User: What is the target, and where on it does the binder sit?

Expert: The target is 50S ribosomal protein L17, a component of the large ribosomal subunit, from Candidatus Roizmanbacteria. The site is a mostly helical surface beside the start of its chain, where hydrophobic side chains lie among several lysines.

User: Here is the target sequence: MLVRKLAKNFIVNAKLETTLKKAKVLKSVIESLVEKSKIETEANKNYLLKHLGDKKLIRQMFKEVGSGFKDRVGGYLRIVRLGIQRADGTETARLEWTRPIVIEEKTPKKTNG

And here is the starting design, a 63-residue minibinder: SKETLAKFQDLLEIMLKIFDEGDYGVDDKDDQDEMEDLMTDAIISLIKFIKRYEKLLEEEEQQ

Here is the predicted structure of the unmutated complex.
Amino acid sequence: MLVRKLAKNFIVNAKLETTLKKAKVLKSVIESLVEKSKIETEANKNYLLKHLGDKKLIRQMFKEVGSGFKDRVGGYLRIVRLGIQRADGTETARLEWTRPIVIEEKTPKKTNG
Amino acid sequence: SKETLAKFQDLLEIMLKIFDEGDYGVDDKDDQDEMEDLMTDAIISLIKFIKRYEKLLEEEEQQ
């Protein structure tokens, strides 16, 4: 599911540029994931695993994202409109955390050739 | 009930898959844009509904 791929990408990179429509949906989806990351229960772990499919990322969400927003309800992400940057007139936007959140998820990969 | 909640969560997954494909069988760009906007609003509203419903179920369990 592309929405889940984009959600993972945003969480790892702390930024994502996409269409405004996708950014609106992603903001709503990711904020639900943030709410679940505030309290480490088995139900919340299963919810995050179903949507993200990555145990290392989920652990970092509980450690960094949930704790980073523990004192807040809502307001975790913001959408920055970038205007029309595509020839078909599609509006793009950047999705951002409203606080500094850092996820160390990437591992180096070697490619032959 | 928790069974009803699971049905709404399944519905959300179906709607997200349709949104990912983005094919509504329309040729006009303005019609396609309108369908995408309506689907975007519908998904956001369903997420809000599910969030509220979860809270109501939690409150019921505490009584």

How do they meet, and how are mutations judged?

Expert: The binder uses two helices. Helix 1 lies against target M1, L2, V3 and R4, and also reaches K21, K22 and V25. Helix 2 runs from target K21 past K24, V25, S28 and V29 to K36.

All structures and outcomes here are computed rather than measured, with each mutation's effect inferred from how a structure prediction model rates the interface. Each round is built on and compared with the running best, initially the starting design.

User: What does L to W at position 16, in binder helix 1, do?

Expert: Predicted binding is greatly reduced. Binder L16 rests against target M1 and V3, whereas with tryptophan the model cannot place the binder reliably. The large, rigid indole probably does not fit where leucine does. The starting design remains the running best.

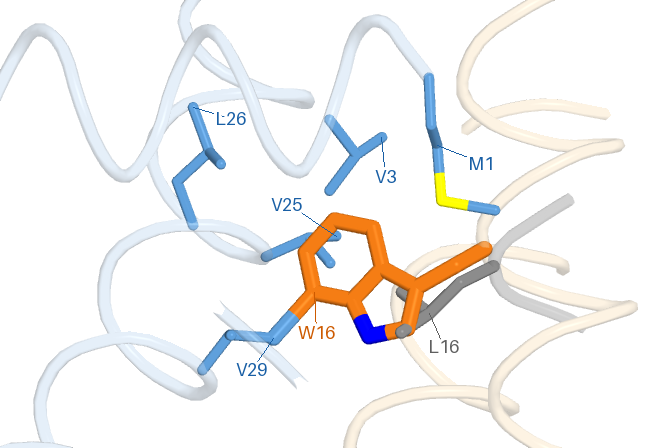
L to W at binder position 16 near target M1, V3, V25, L26 and V29, with the old side chain gray, the new one orange and the target's residues blue. Here and below, any dashes link polar atoms that lie close in one sampled model; the discussion ignores those that don't recur across predictions.

User: And T to V at position 40, in helix 2?

Expert: This improves predicted binding. Binder T40 touches target K24 and V25, and valine keeps both while adding K21. The mutation swaps a hydroxyl for a methyl with little change in shape, which likely suits a patch made of valine and the hydrocarbon stems of lysines. V40 joins the running best.

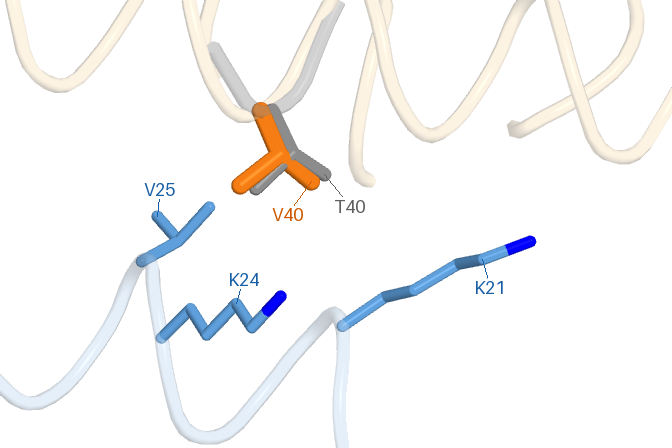
T to V at binder position 40, with target K21, K24 and V25.

User: What about I to P at position 44, one turn along?

Expert: Predicted binding is reduced. Binder I44 leans on target K24, while proline touches S28 instead. Proline also lacks the backbone NH that a helix uses for hydrogen bonding, so both lost packing and helix strain may contribute. I44 stays.

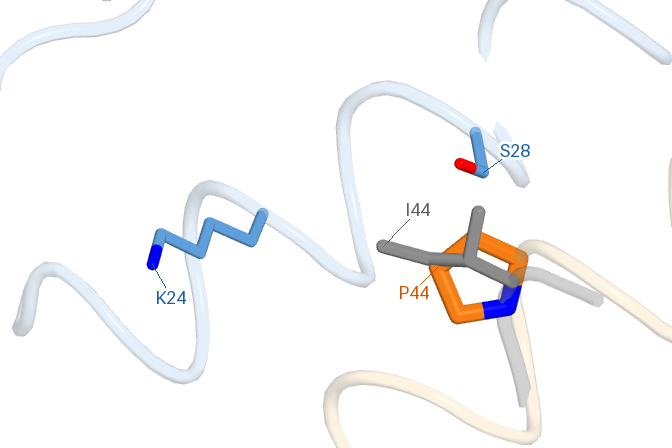
I to P at binder position 44, with target K24 and S28.

User: How does E to H at position 13, in helix 1, fare?

Expert: It reduces predicted binding. Binder E13 forms a salt bridge with target R4, but histidine only grazes M1 and H51. It seems to give up the charge pair without gaining useful packing in return, and it is not kept.

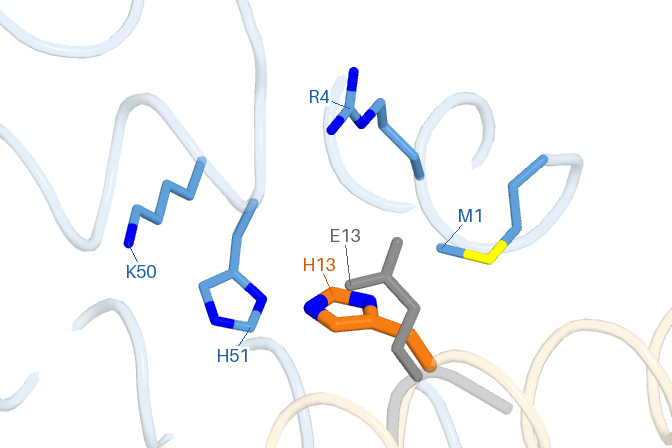
E to H at binder position 13, with target M1, R4, K50 and H51.

User: What happens with I to M at position 44?

Expert: Predicted binding is reduced. Isoleucine's contact with target K24 gives way to a light brush against K24 and S28. Elsewhere, binder D10 gains a salt bridge with target K50, while binder F19 loses target V3. Flexible methionine may settle less firmly here than branched isoleucine, which is retained.

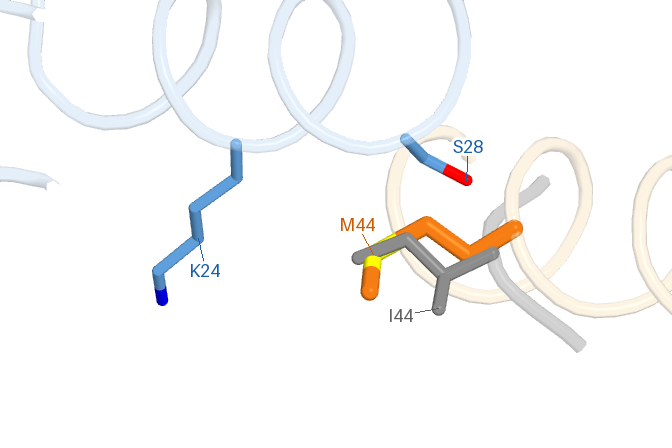
I to M at binder position 44, with target K24 and S28.

User: Suppose L to F at position 16 comes together with K to E at position 29, in helix 2?

Expert: Together they reduce predicted binding. In the running best, binder L16 touches target M1. Phenylalanine reaches V3 and V29 as well, but binder F19 loses its hold on V3. Position 29 has no stable contact here as either lysine or glutamate. The new ring may crowd its neighbor, although the effects of the two mutations cannot be separated. Neither is carried forward.

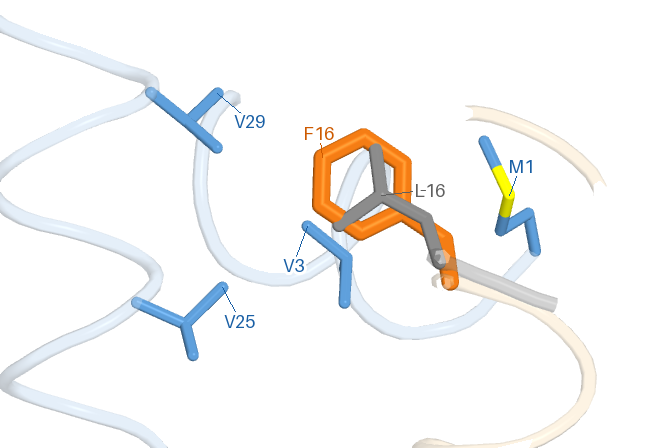
L to F at binder position 16, with target M1, V3, V25 and V29.

User: What does D to A at position 20, in helix 1, do?

Expert: The result is reduced predicted binding. Binder D20 sits against target M1, L2 and V3 and hydrogen-bonds to the backbone of L2 and V3. Alanine makes only faint contact with L2 and V3, and binder E13 also loses its salt bridge with target R4. A carboxylate is well suited to exposed backbone NH groups, so D20 probably pins down the start of the target chain. It stays.

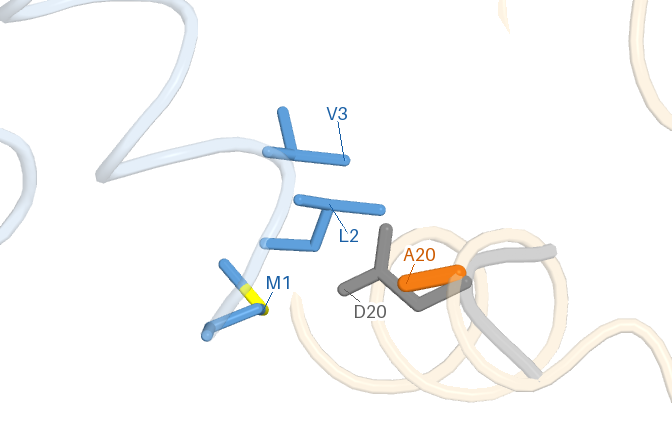
D to A at binder position 20, with target M1, L2 and V3.

User: And L to R at position 16?

Expert: Predicted binding is sharply reduced. Leucine's contact with target M1 is replaced by an arrangement too uncertain to interpret. Arginine would bring a long, charged side chain into hydrophobic surroundings, a likely mismatch. L16 is kept.

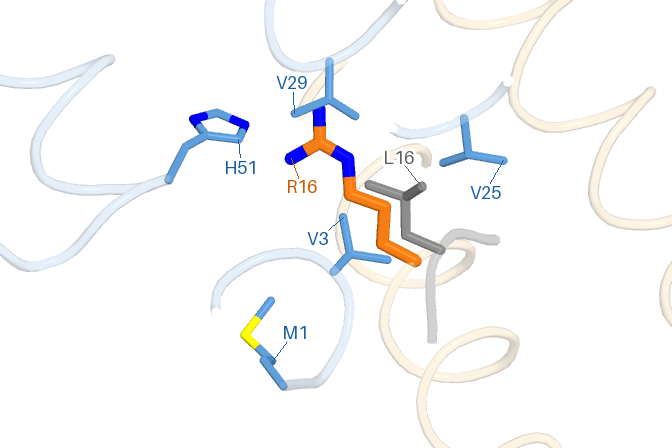
L to R at binder position 16, with target M1, V3, V25, V29 and H51.

User: What about F to D at position 19, in helix 1?

Expert: This reduces predicted binding by a large margin. Binder F19 nestles among target V3, K22 and V25, and with aspartate no dependable complex emerges. Despite the nearby lysine, a small acid presumably cannot replace a ring that covers hydrophobic surface. F19 remains.

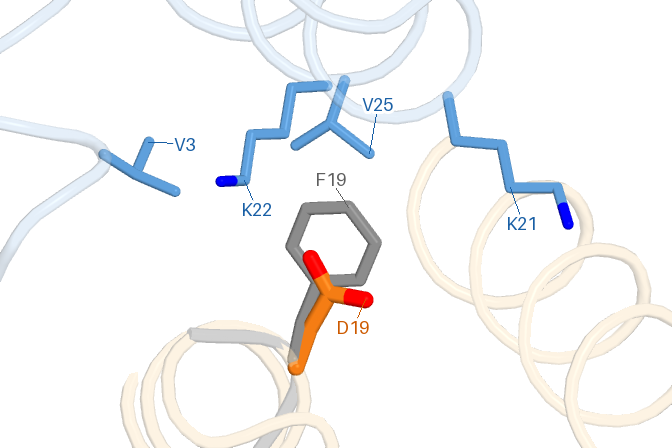
F to D at binder position 19, with the variant laid onto the earlier design's pose beside target V3, K21, K22 and V25.

User: How about M to K at position 15, in helix 1, along with V to I at position 40?

Expert: Predicted binding is reduced for the pair. Binder position 15 makes no lasting target contact before or after, and I40 touches target K21, K24 and V25 just as valine does. The contacts do not explain the loss, and neither mutation can be blamed individually. Both are dropped.

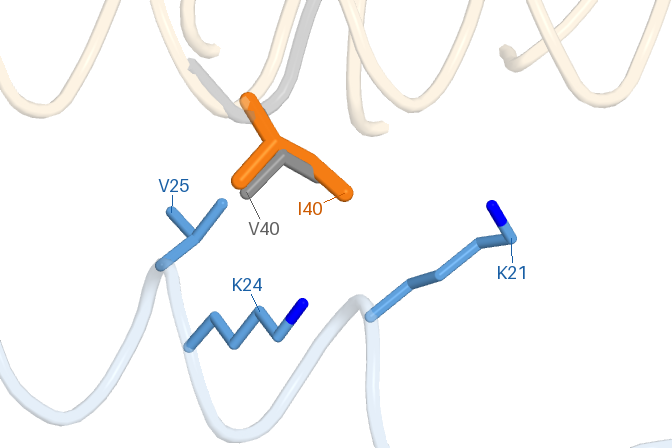
V to I at binder position 40, with target K21, K24 and V25.

User: What follows from V to N at position 40?

Expert: Predicted binding is heavily reduced. Valine lies against target K21, K24 and V25, but the asparagine variant has no well-defined placement. Since valine also outperforms threonine, this spot appears to prefer a nonpolar side chain. V40 stays.

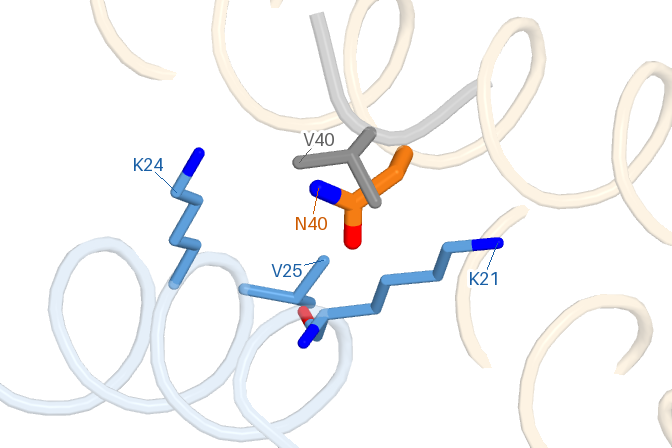
V to N at binder position 40, with target K21, K24 and V25.

User: And K to H at position 51, in helix 2?

Expert: Predicted binding is essentially unchanged. Binder K51 forms a salt bridge with target E35, which histidine only skims. That charge pair seems to contribute little, perhaps because water competes for it at the edge of the interface. The running best keeps K51.

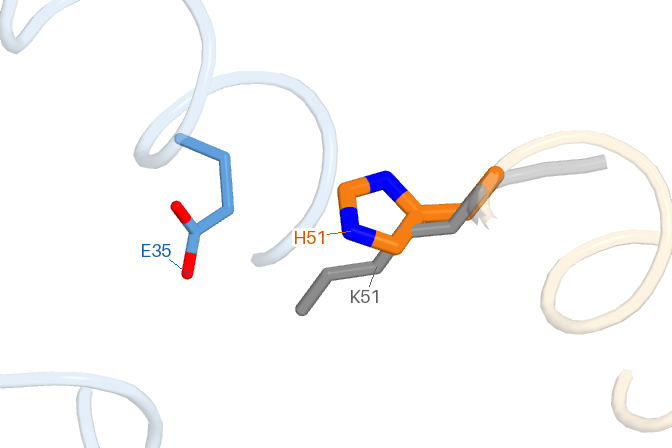
K to H at binder position 51, with target E35.

User: What does E to M at position 13 do?

Expert: Predicted binding is improved. Glutamate's salt bridge with target R4 gives way to methionine packing against target K50 and H51. Binder D10 also gains a salt bridge with K50, and binder L12 settles against H51, while binder K51 loses its pairing with target E35.

A flexible, nonpolar side chain can follow a lysine stem and a histidine ring. That probably repays the loss of R4 in a way that histidine at position 13 does not. M13 enters the running best.

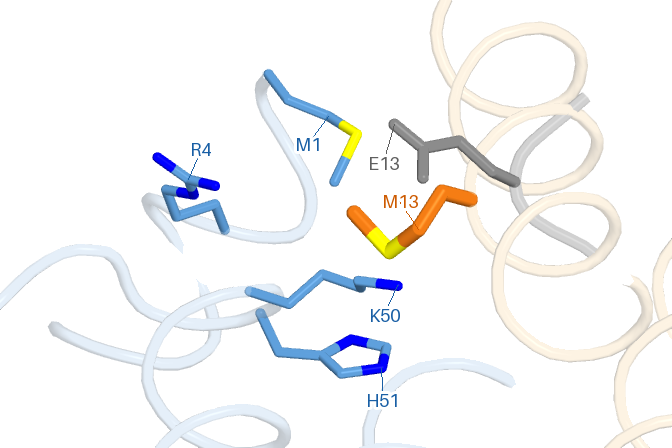
E to M at binder position 13, with target M1, R4, K50 and H51.

User: What about F to Y at position 19?

Expert: Predicted binding is greatly reduced. Phenylalanine touches target V3, K22 and V25. Tyrosine keeps the valines but loses K22, and binder I43 comes away from V25. The only addition is a hydroxyl, which suggests a snug space with little tolerance for a polar group. F19 is retained.

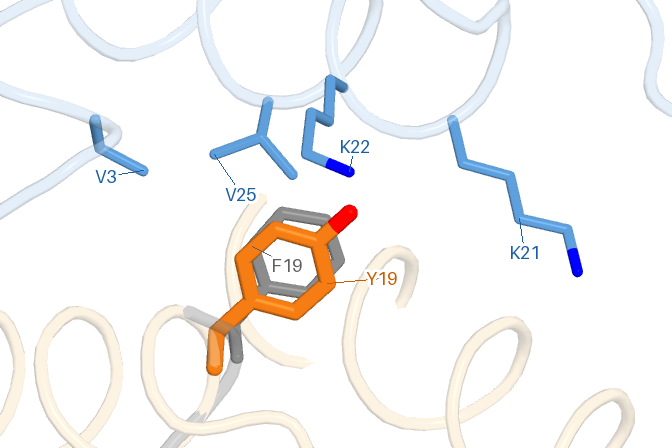
F to Y at binder position 19, with target V3, K21, K22 and V25.

User: How does D to V at position 20 turn out?

Expert: It brings a large reduction in predicted binding. Valine still touches target L2 and V3, but aspartate's hydrogen bonds to their backbone are gone, as is its contact with M1. Binder L12 loses target H51, although binder K51 regains E35. Taken with the alanine result, this suggests that nonpolar contact cannot replace those hydrogen bonds. D20 stays.

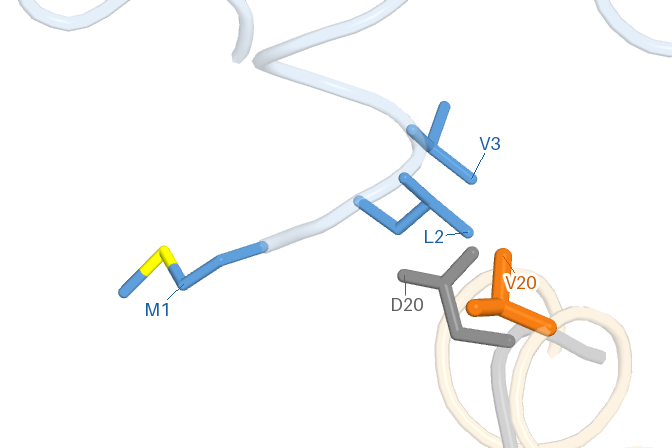
D to V at binder position 20, with target M1, L2 and V3.

User: And I to R at position 43, in helix 2?

Expert: Predicted binding is steeply reduced. Binder I43 rests on target V25, and with arginine the model finds no convincing fit. A bulky positive side chain is probably hard to bury against valine, especially on a lysine-rich surface. I43 is kept.

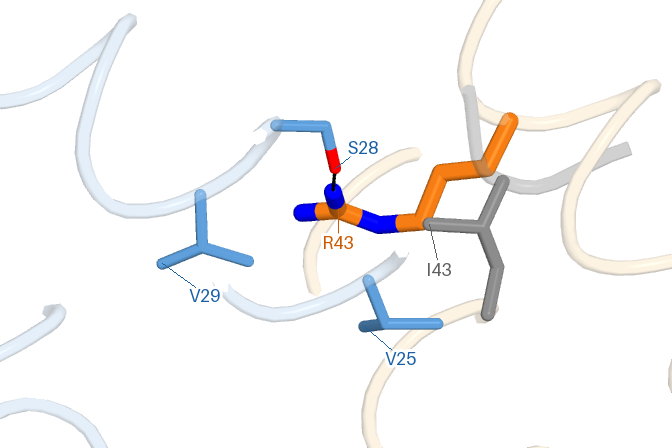
I to R at binder position 43, with target V25, S28 and V29.

User: What happens with A to L at position 6, in helix 1, plus D to E at position 33, in helix 2?

Expert: The pair improves predicted binding. Binder A6 has no consistent target contact, while leucine just reaches target K50. Binder position 33 forms a salt bridge with target K21 as either acid. Leucine may add a little packing, and glutamate offers more reach and generally favors helices more than aspartate does. The contacts change too little to settle the cause, so neither mutation gets sole credit. Both are carried forward.

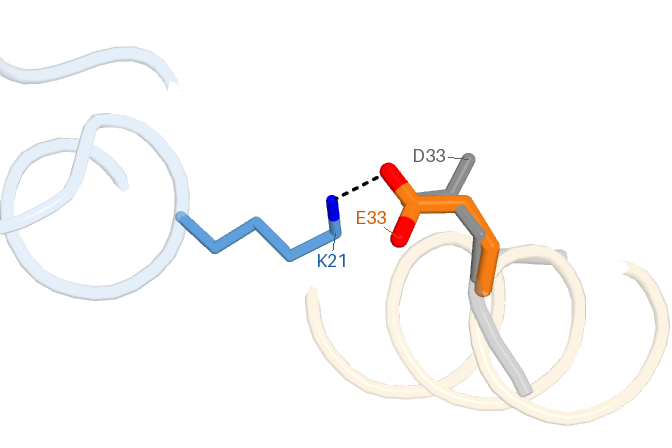
D to E at binder position 33, with target K21.

User: Which design is best overall?

Expert: It is the one combining A to L at position 6, E to M at position 13, D to E at position 33 and T to V at position 40. Its predicted binding is greatly improved over the start, and its interface is modelled with confidence.

Its sequence is: SKETLLKFQDLLMIMLKIFDEGDYGVDDKDDQEEMEDLMVDAIISLIKFIKRYEKLLEEEEQQ

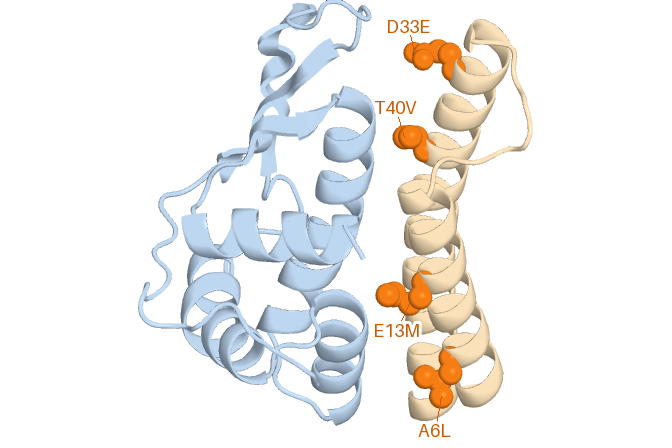
The whole final complex, with the target pale blue, the binder pale orange and the side chains that differ from the start as orange spheres.

User: So what does this target want from a binder?

Expert: The predictions favor a closely fitted hydrophobic center. That means binder L16 against target M1 and V29, F19 among target V3, K21, K22 and V25, V40 against target K21, K24 and V25, and I43 on target V25. Beside this center, they favor aspartate at binder position 20 to hydrogen-bond with the backbone of target L2 and V3, and methionine at position 13 to lie against target M1, K50 and H51.

Around the edge, binder acids meet target lysines: D10 with K50, E33 and D37 with K21, and E54 with K36. None of these pairs is tested in isolation, and binder K51's pairing with target E35 appears dispensable.

The predictions argue against charge at binder positions 16, 19 and 43, tryptophan at 16, even an added hydroxyl at 19, polar side chains at 40, and losing the hydrogen bonds at 20. At position 44 they prefer isoleucine to proline or methionine, although it makes no steady target contact in the final design.